Target, a DUF6148 family protein from Bacillales: MSNIKNELVDAQEMLKLWRDAEKNLASGRVKSYAVGSRNLTYLDLKEITERITYWENKVKKLKILASGRQIRRAKRFIPRDL

Starting antibody Fv: VH: EVQLVESGPSLVKPSQTLSLTCSVTGDSITSHRINWIRKFPGNKLEFMGYIRIFGGTYYKPSLKSRISITRDTSKNQYFLQLNSVTAEDTATYYCARKSSSEYHSYGALAYWGQGTSVTVSS VL: DIQMTQTTSSLSASLGDGITISCRASQDINDYLNWYQQKPDGTVKLLIYYASSLHSGVPSRFSGSGSGTDYSLTISNLEQEDIATYFCQQDYDVPLTFGGGTKLEIK

This is the structural model for those sequences.
Amino acid sequence: MSNIKNELVDAQEMLKLWRDAEKNLASGRVKSYAVGSRNLTYLDLKEITERITYWENKVKKLKILASGRQIRRAKRFIPRDL
Amino acid sequence: EVQLVESGPSLVKPSQTLSLTCSVTGDSITSHRINWIRKFPGNKLEFMGYIRIFGGTYYKPSLKSRISITRDTSKNQYFLQLNSVTAEDTATYYCARKSSSEYHSYGALAYWGQGTSVTVSS
Amino acid sequence: DIQMTQTTSSLSASLGDGITISCRASQDINDYLNWYQQKPDGTVKLLIYYASSLHSGVPSRFSGSGSGTDYSLTISNLEQEDIATYFCQQDYDVPLTFGGGTKLEIK
Repeated sequence: MSNIKNELVDAQEMLKLWRDAEKNLASGRVKSYAVGSRNLTYLDLKEITERITYWENKVKKLKILASGRQIRRAKRFIPRDL
Repeated sequence: EVQLVESGPSLVKPSQTLSLTCSVTGDSITSHRINWIRKFPGNKLEFMGYIRIFGGTYYKPSLKSRISITRDTSKNQYFLQLNSVTAEDTATYYCARKSSSEYHSYGALAYWGQGTSVTVSS
Repeated sequence: DIQMTQTTSSLSASLGDGITISCRASQDINDYLNWYQQKPDGTVKLLIYYASSLHSGVPSRFSGSGSGTDYSLTISNLEQEDIATYFCQQDYDVPLTFGGGTKLEIK
């Protein structure tokens, strides 16, 4: 299994982590929610949205890289810095 | 500052199970993959396997039948278990992980523990 | 598994010299090549990632180069603190694999 595909799975799991934080805090189910070493509240919802966007973009980039890795050499037309 | 510290017995008898702990301070293990790596006498390094943030594991095929990597998020610790050890398992054992920055997407291991030396001997 | 070869197991050099350590992969690894320094006390530090990118806090006298199957670490203006063993490592495919190491001594 290529290491880029491992990186994609890691990024998808991070995205889920942040989406779960948004879901739980925005719904009012919890007053605080931990992501890694961060304890977040509803007041952090802007930052949570920014982290979700970051990981969504990273997942997109990794999917492109994982596809292009399997399609050899002509792959330099795949965007590297979106 | 993120720190990784390996601990466990320094001497294990053949056929026993080696059990090691990687204790993490300065960050939570719930958001990072950890890798276990060992260095043999003679300086050869071997990647053993990893555990991901939701508990999924990968084990090097040659070790798969005797290795187990687990964690306890409440203790902020990872664990390595290697069954049925022989003298060939004598090594210094490391836990290591990537940085959390975007350049980390290439898998380079920016954080390493100091290592713990294990001798397998009668 | 991708085999990583460092044909030079040990090197001696003088303070202020430059040296180059070679690493060859058994297949094209598309610049997914990292360099590590292991000090005599056993501590391991990342030096270079993605063939040529300098890790944060690493002196600029360290540089990486190469492509495909052939990669190099160059250390210029050697200092006493550079006494260490240097490992290349590919992260193109799993399992991750390391070169056999090159021990640097300074005379």

The site takes in the target's N-terminal tip, Met1 and Ser2, and the helix that follows, where Asn3 and Asn6 lead into an acidic stripe of Glu7, Asp10 and Glu13. Nearby are the nonpolar Met14 and Leu17, a loop at Gly36 and Ser37, and another helix bearing Arg51, Trp55 and Lys58.

Antibody residues are marked HC (heavy chain) or LC (light chain), and unmarked residues are the target's. Numbering runs sequentially along each chain. All structures and outcomes here come from prediction, with nothing measured. The baseline is the best design so far, initially the starting Fv.

## Candidate 1: HC S28N/F54R and LC N30Q

HC Ser28 in CDR-H1 rests against Gly36 and Ser37, HC Phe54 in CDR-H2 lies on Glu13 and Lys16, and LC Asn30 in CDR-L1 has no consistent partner. With these swaps the modelled interface deteriorates sharply, and the antibody cannot be placed reliably. An arginine near Lys16 might be repelled, but the swaps are not tested separately.

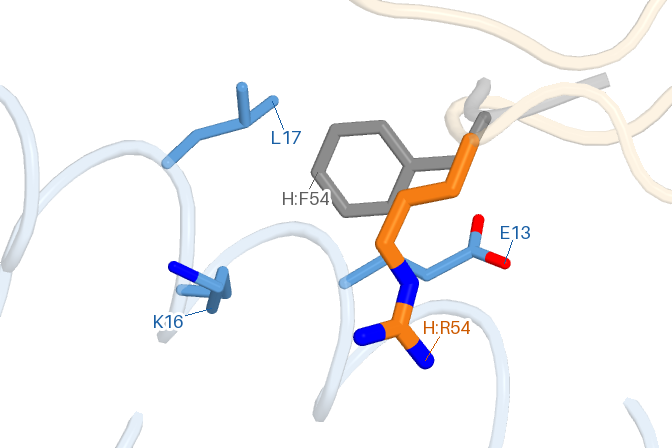
HC F54R beside Glu13, Lys16 and Leu17, with the old side chain gray, the new one orange and target residues blue. The close-ups each come from a single predicted structure, whose polar contacts are dashed; the discussion ignores those that don't recur across predictions.

## Candidate 2: HC I53L

HC Ile53 in CDR-H2 sits against Glu13 and Met14. Leucine comes out far behind in the prediction, with no dependable pose. The two residues are isomers, so the likely issue is shape: isoleucine branches next to the backbone, which may suit the loop or its fit against the helix.

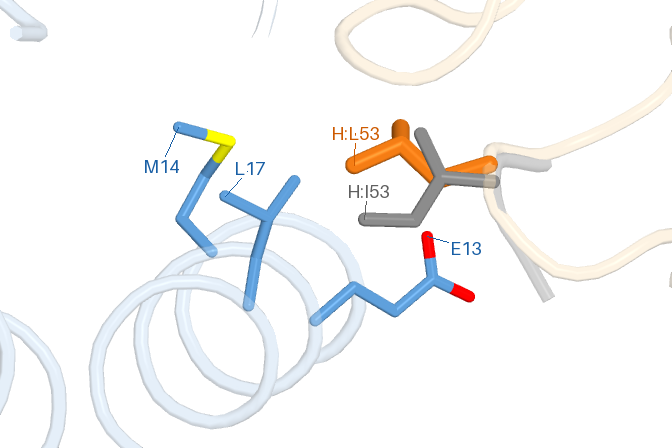
HC I53L with Glu13, Met14 and Leu17.

## Candidate 3: HC R33S and LC Y32S/V94I

HC Arg33 in CDR-H1 forms a salt bridge with Asp10, and LC Tyr32 in CDR-L1 leans on Ile4. LC Val94 in CDR-L3 touches Met1 and shares a backbone hydrogen bond with it. This candidate falls well behind in the prediction and yields no trustworthy complex. Shrinking large contact residues to serine could be the cost, though the blame cannot be divided.

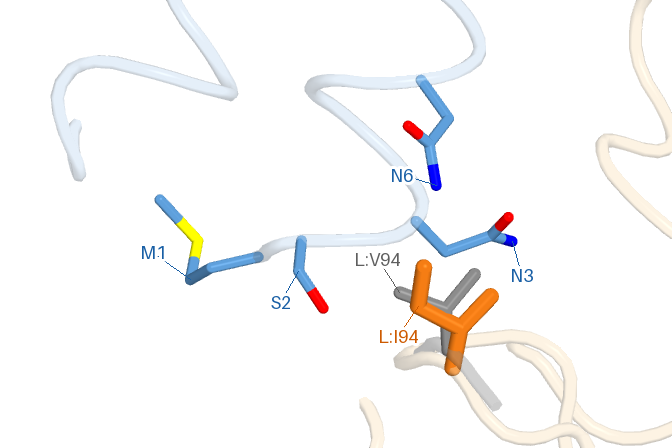
LC V94I near Met1, Ser2, Asn3 and Asn6.

## Candidate 4: LC D28I

LC Asp28 in CDR-L1 makes no lasting contact with the target. The modelled interface deteriorates with isoleucine there, and the pose becomes uncertain. The contacts do not explain why.

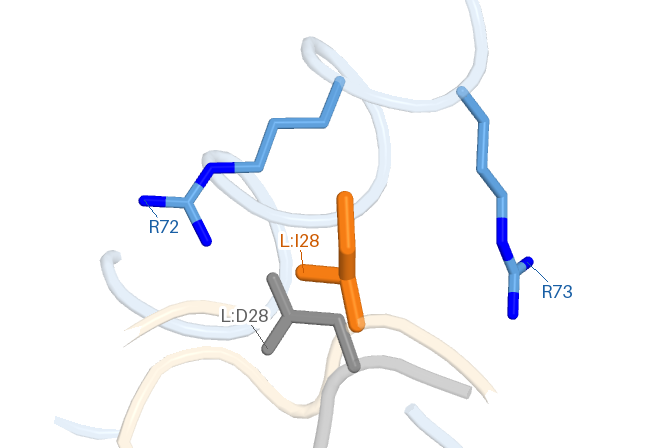
LC D28I with Arg72 and Arg73.

## Candidate 5: HC S28A

This swap removes the hydroxyl from HC Ser28, which lies against Gly36 and Ser37. The prediction is about level, so the baseline stays. Alanine touches the same residues, suggesting that the hydroxyl adds little here.

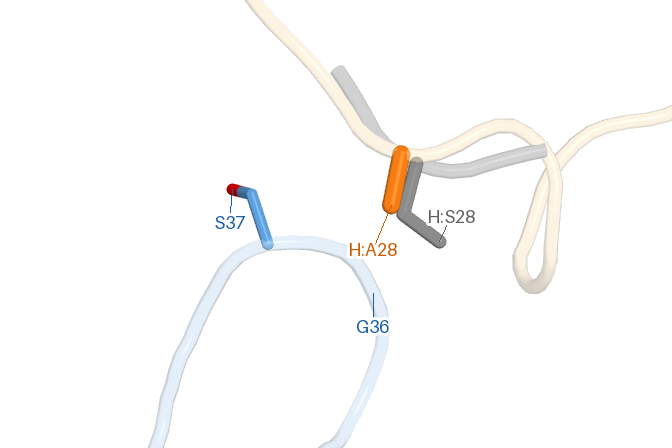
HC S28A next to Gly36 and Ser37.

## Candidate 6: HC R52E

HC Arg52 in CDR-H2 lies across Val9 and forms a salt bridge with Glu13. Reversing its charge puts the candidate far behind in the prediction, without a reliable pose. Glutamate cannot keep that bridge and is probably repelled by Asp10 and Glu13.

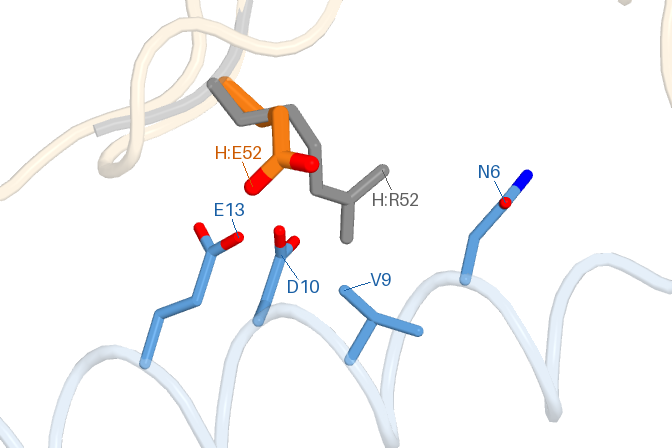
HC R52E laid onto the earlier design's pose, with Asn6, Val9, Asp10 and Glu13.

## Candidate 7: HC R33Q and LC D91S/Y92L

HC Arg33 pairs with Asp10, while LC Asp91 and LC Tyr92 in CDR-L3 make backbone hydrogen bonds with Asn3. The modelled interface holds roughly steady, and the swaps are not kept.

The pose shifts. HC Gln33 only grazes Asp10, LC Ser91 keeps the bond to Asn3, and LC Leu92 rests on Ile4 instead. HC Asp27 and HC Ser31 gain hydrogen bonds to the backbone of Ser37 and Gly36, respectively, which may help offset the lost salt bridge.

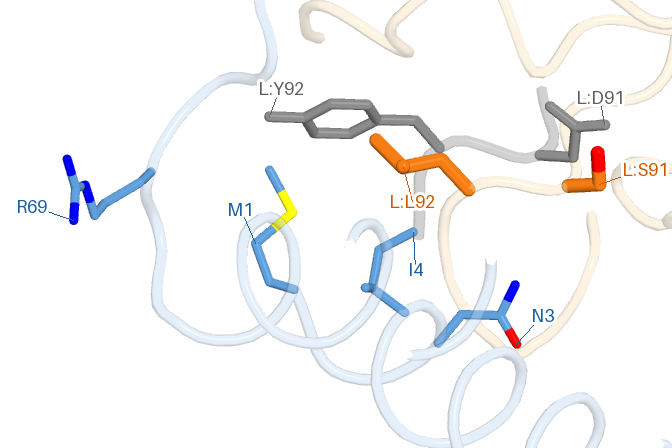
LC D91S/Y92L with Met1, Asn3, Ile4 and Arg69.

## Candidate 8: LC D91N

LC Asp91, with its backbone hydrogen bond to Asn3, becomes a neutral amide of similar size. This candidate comes out ahead in the prediction and becomes the baseline.

The bond to Asn3 persists in a shifted pose. HC Tyr106 now reaches Asn3 and Ile4, and HC Arg33 settles against Asp10. Shedding a negative charge plausibly eases the approach to an acidic helix.

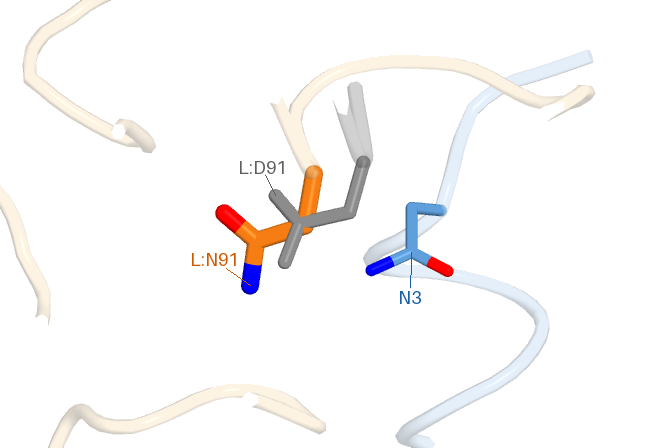
LC D91N beside Asn3.

## Candidate 9: HC Y106R

In this baseline, HC Tyr106 in CDR-H3 has a backbone hydrogen bond with Asn3 and nestles against Ile4, Leu62 and Leu65. With arginine the modelled interface deteriorates, so tyrosine stays. The pose moves, and the new side chain merely brushes Asn3 and Glu7. A ring presumably suits that nonpolar patch better than a charge does.

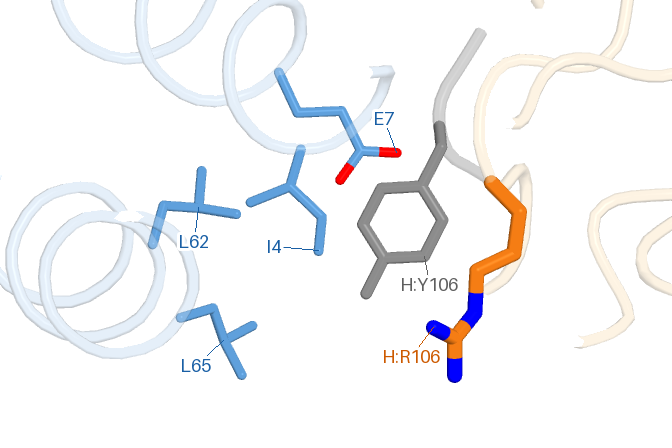
HC Y106R with Ile4, Glu7, Leu62 and Leu65.

## Candidate 10: HC F54L

HC Phe54 currently covers Glu13, Lys16 and Leu17. The modelled interface improves greatly with leucine, and the swap is carried forward.

HC Leu54 keeps those neighbours and adds a backbone hydrogen bond with Glu13. As the pose shifts, HC Ile53 also bonds to Glu13 and HC Ser101 meets Trp55, although HC Tyr106 lets go of Asn3 and Ile4. A smaller side chain that is still nonpolar may let CDR-H2 sit closer to the helix.

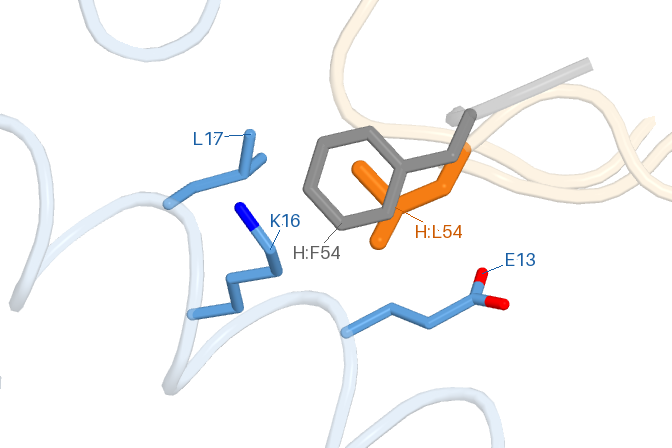
HC F54L against Glu13, Lys16 and Leu17.

## Candidate 11: HC Y50T

HC Tyr50 in CDR-H2 both touches Asn6 and hydrogen bonds to it. Threonine comes out behind in the prediction and is dropped. It makes no consistent target contact, probably because it is too short. HC Arg52 also loses its bonds to Asn6, and HC Arg33 its salt bridge with Glu7, so the tyrosine may help position its neighbours.

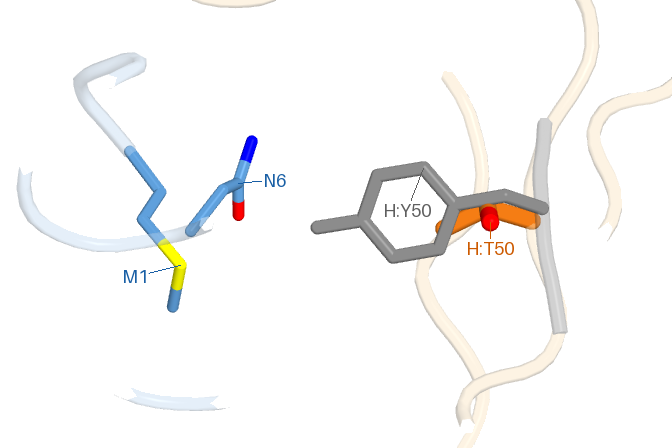
HC Y50T with Met1 and Asn6.

## Candidate 12: HC S31I and LC D31K/D93I

HC Ser31 in CDR-H1 touches Met14, LC Asp31 in CDR-L1 has no regular partner, and LC Asp93 in CDR-L3 hydrogen bonds to the backbone of Met1 and Ser2. Together the swaps improve the modelled interface, and all three enter the baseline.

HC Ile31 spans Met14, Val35 and Gly36, LC Ile93 rests on Ser2, and LC Lys31 still lacks a partner. HC Tyr106 and LC Asn91 regain backbone hydrogen bonds with Asn3. Broader nonpolar contact and less negative charge could both contribute, but no swap is isolated.

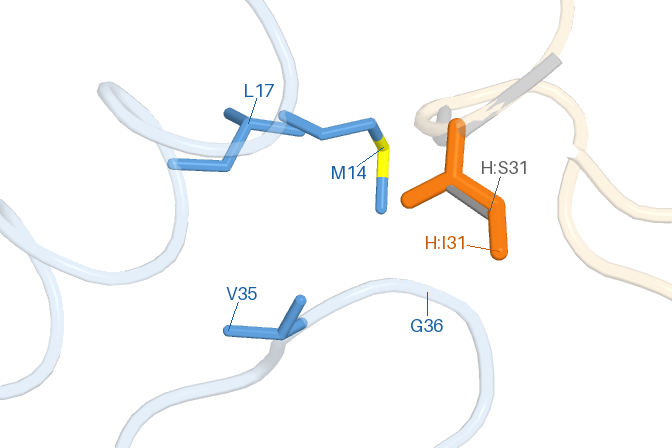
HC S31I among Met14, Leu17, Val35 and Gly36.

## Candidate 13: HC R33L

HC Arg33 now lies along Asn6 and forms salt bridges with Glu7 and Asp10. The prediction puts leucine far behind the baseline. It scarcely reaches Asp10, and nearby packing loosens. A nonpolar group probably leaves these acids poorly compensated. Glutamine was tolerated in candidate 7, but it is polar and came with other swaps and a different pose.

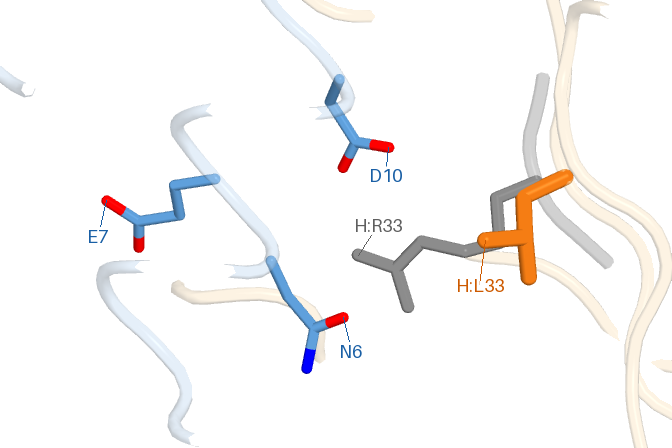
HC R33L facing Asn6, Glu7 and Asp10.

## Candidate 14: HC R52F/G107N and LC Y32F

HC Arg52 hydrogen bonds to Asn6, touches Val9 and pairs with Asp10 and Glu13. HC Gly107 in CDR-H3 skims Asn3 and Glu7, and LC Tyr32 rests on Asn3. The modelled interface deteriorates severely, leaving the baseline unchanged.

In the shifted pose, HC Phe52 retains only Val9, HC Asn107 makes glancing contacts, and LC Phe32 stays on Asn3. HC Lys98 loses its salt bridge with Glu7. Losing the arginine is a plausible cause, consistent with candidate 6, though the other swaps may share the blame.

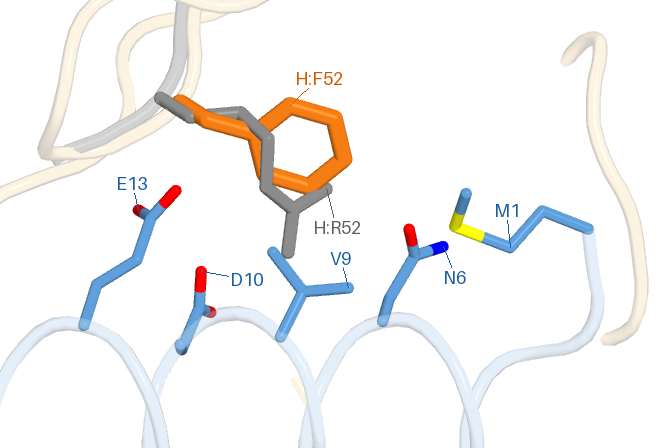
HC R52F with Asn6, Val9, Asp10 and Glu13.

## Candidate 15: HC I31E/S101E and LC Y92H

HC Ile31 covers Met14, Val35 and Gly36. HC Ser101 in CDR-H3 touches Trp55 and makes a backbone hydrogen bond with Lys58, while LC Tyr92 pairs backbone to backbone with Asn3. This combination lands far behind in the prediction.

The pose moves, and HC Glu31 gains a salt bridge with Arg51 and a hydrogen bond to Trp18. LC His92 keeps the backbone bond, but HC Glu101 has no steady partner and HC Ser28 leaves Gly36 and Ser37. The new contacts apparently fail to repay these losses, and the added negative charge may also hurt.

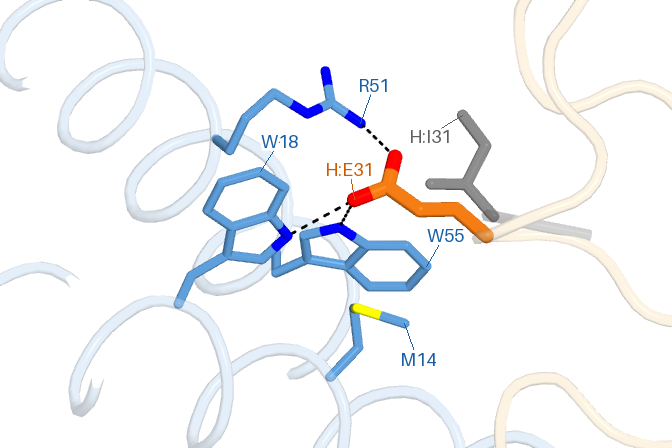
HC I31E with Met14, Trp18, Arg51 and Trp55, the old binder laid onto the new pose.

## The resulting design

Candidate 12 is the best overall, far ahead of the start in the prediction. It carries HC S31I/F54L and LC D31K/D91N/D93I.

Its sequence: VH: EVQLVESGPSLVKPSQTLSLTCSVTGDSITIHRINWIRKFPGNKLEFMGYIRILGGTYYKPSLKSRISITRDTSKNQYFLQLNSVTAEDTATYYCARKSSSEYHSYGALAYWGQGTSVTVSS VL: DIQMTQTTSSLSASLGDGITISCRASQDINKYLNWYQQKPDGTVKLLIYYASSLHSGVPSRFSGSGSGTDYSLTISNLEQEDIATYFCQQNYIVPLTFGGGTKLEIK

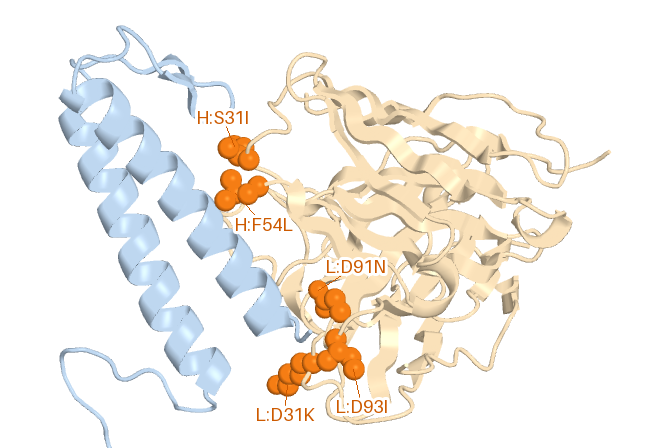
The whole final complex, target pale blue and binder pale orange, with side chains that differ from the start as orange spheres.

The predictions favor positive side chains facing Glu7, Asp10 and Glu13, supplied by HC Arg33, HC Arg52 and HC Lys98, with HC Tyr50 reaching Asn6. Beside this polar core, they prefer aliphatic residues of a particular shape: isoleucine at HC 53, leucine at HC 54 and, less certainly, isoleucine at HC 31.

At the target's N-terminus, LC 91 to 94 work largely through backbone hydrogen bonds, with neutral asparagine preferred over aspartate at LC 91 and HC Tyr106 also meeting Asn3. A small residue suffices at HC 28. On the other helix, HC Ser101 meets Trp55 and HC Glu102 pairs with Arg51, so an acid can have a place there.

The predictions argue against acidic or nonpolar replacements for the core arginines, a short side chain at HC 50, and arginine at HC 106. Positive charge appears most useful where it can actually reach the acidic stripe.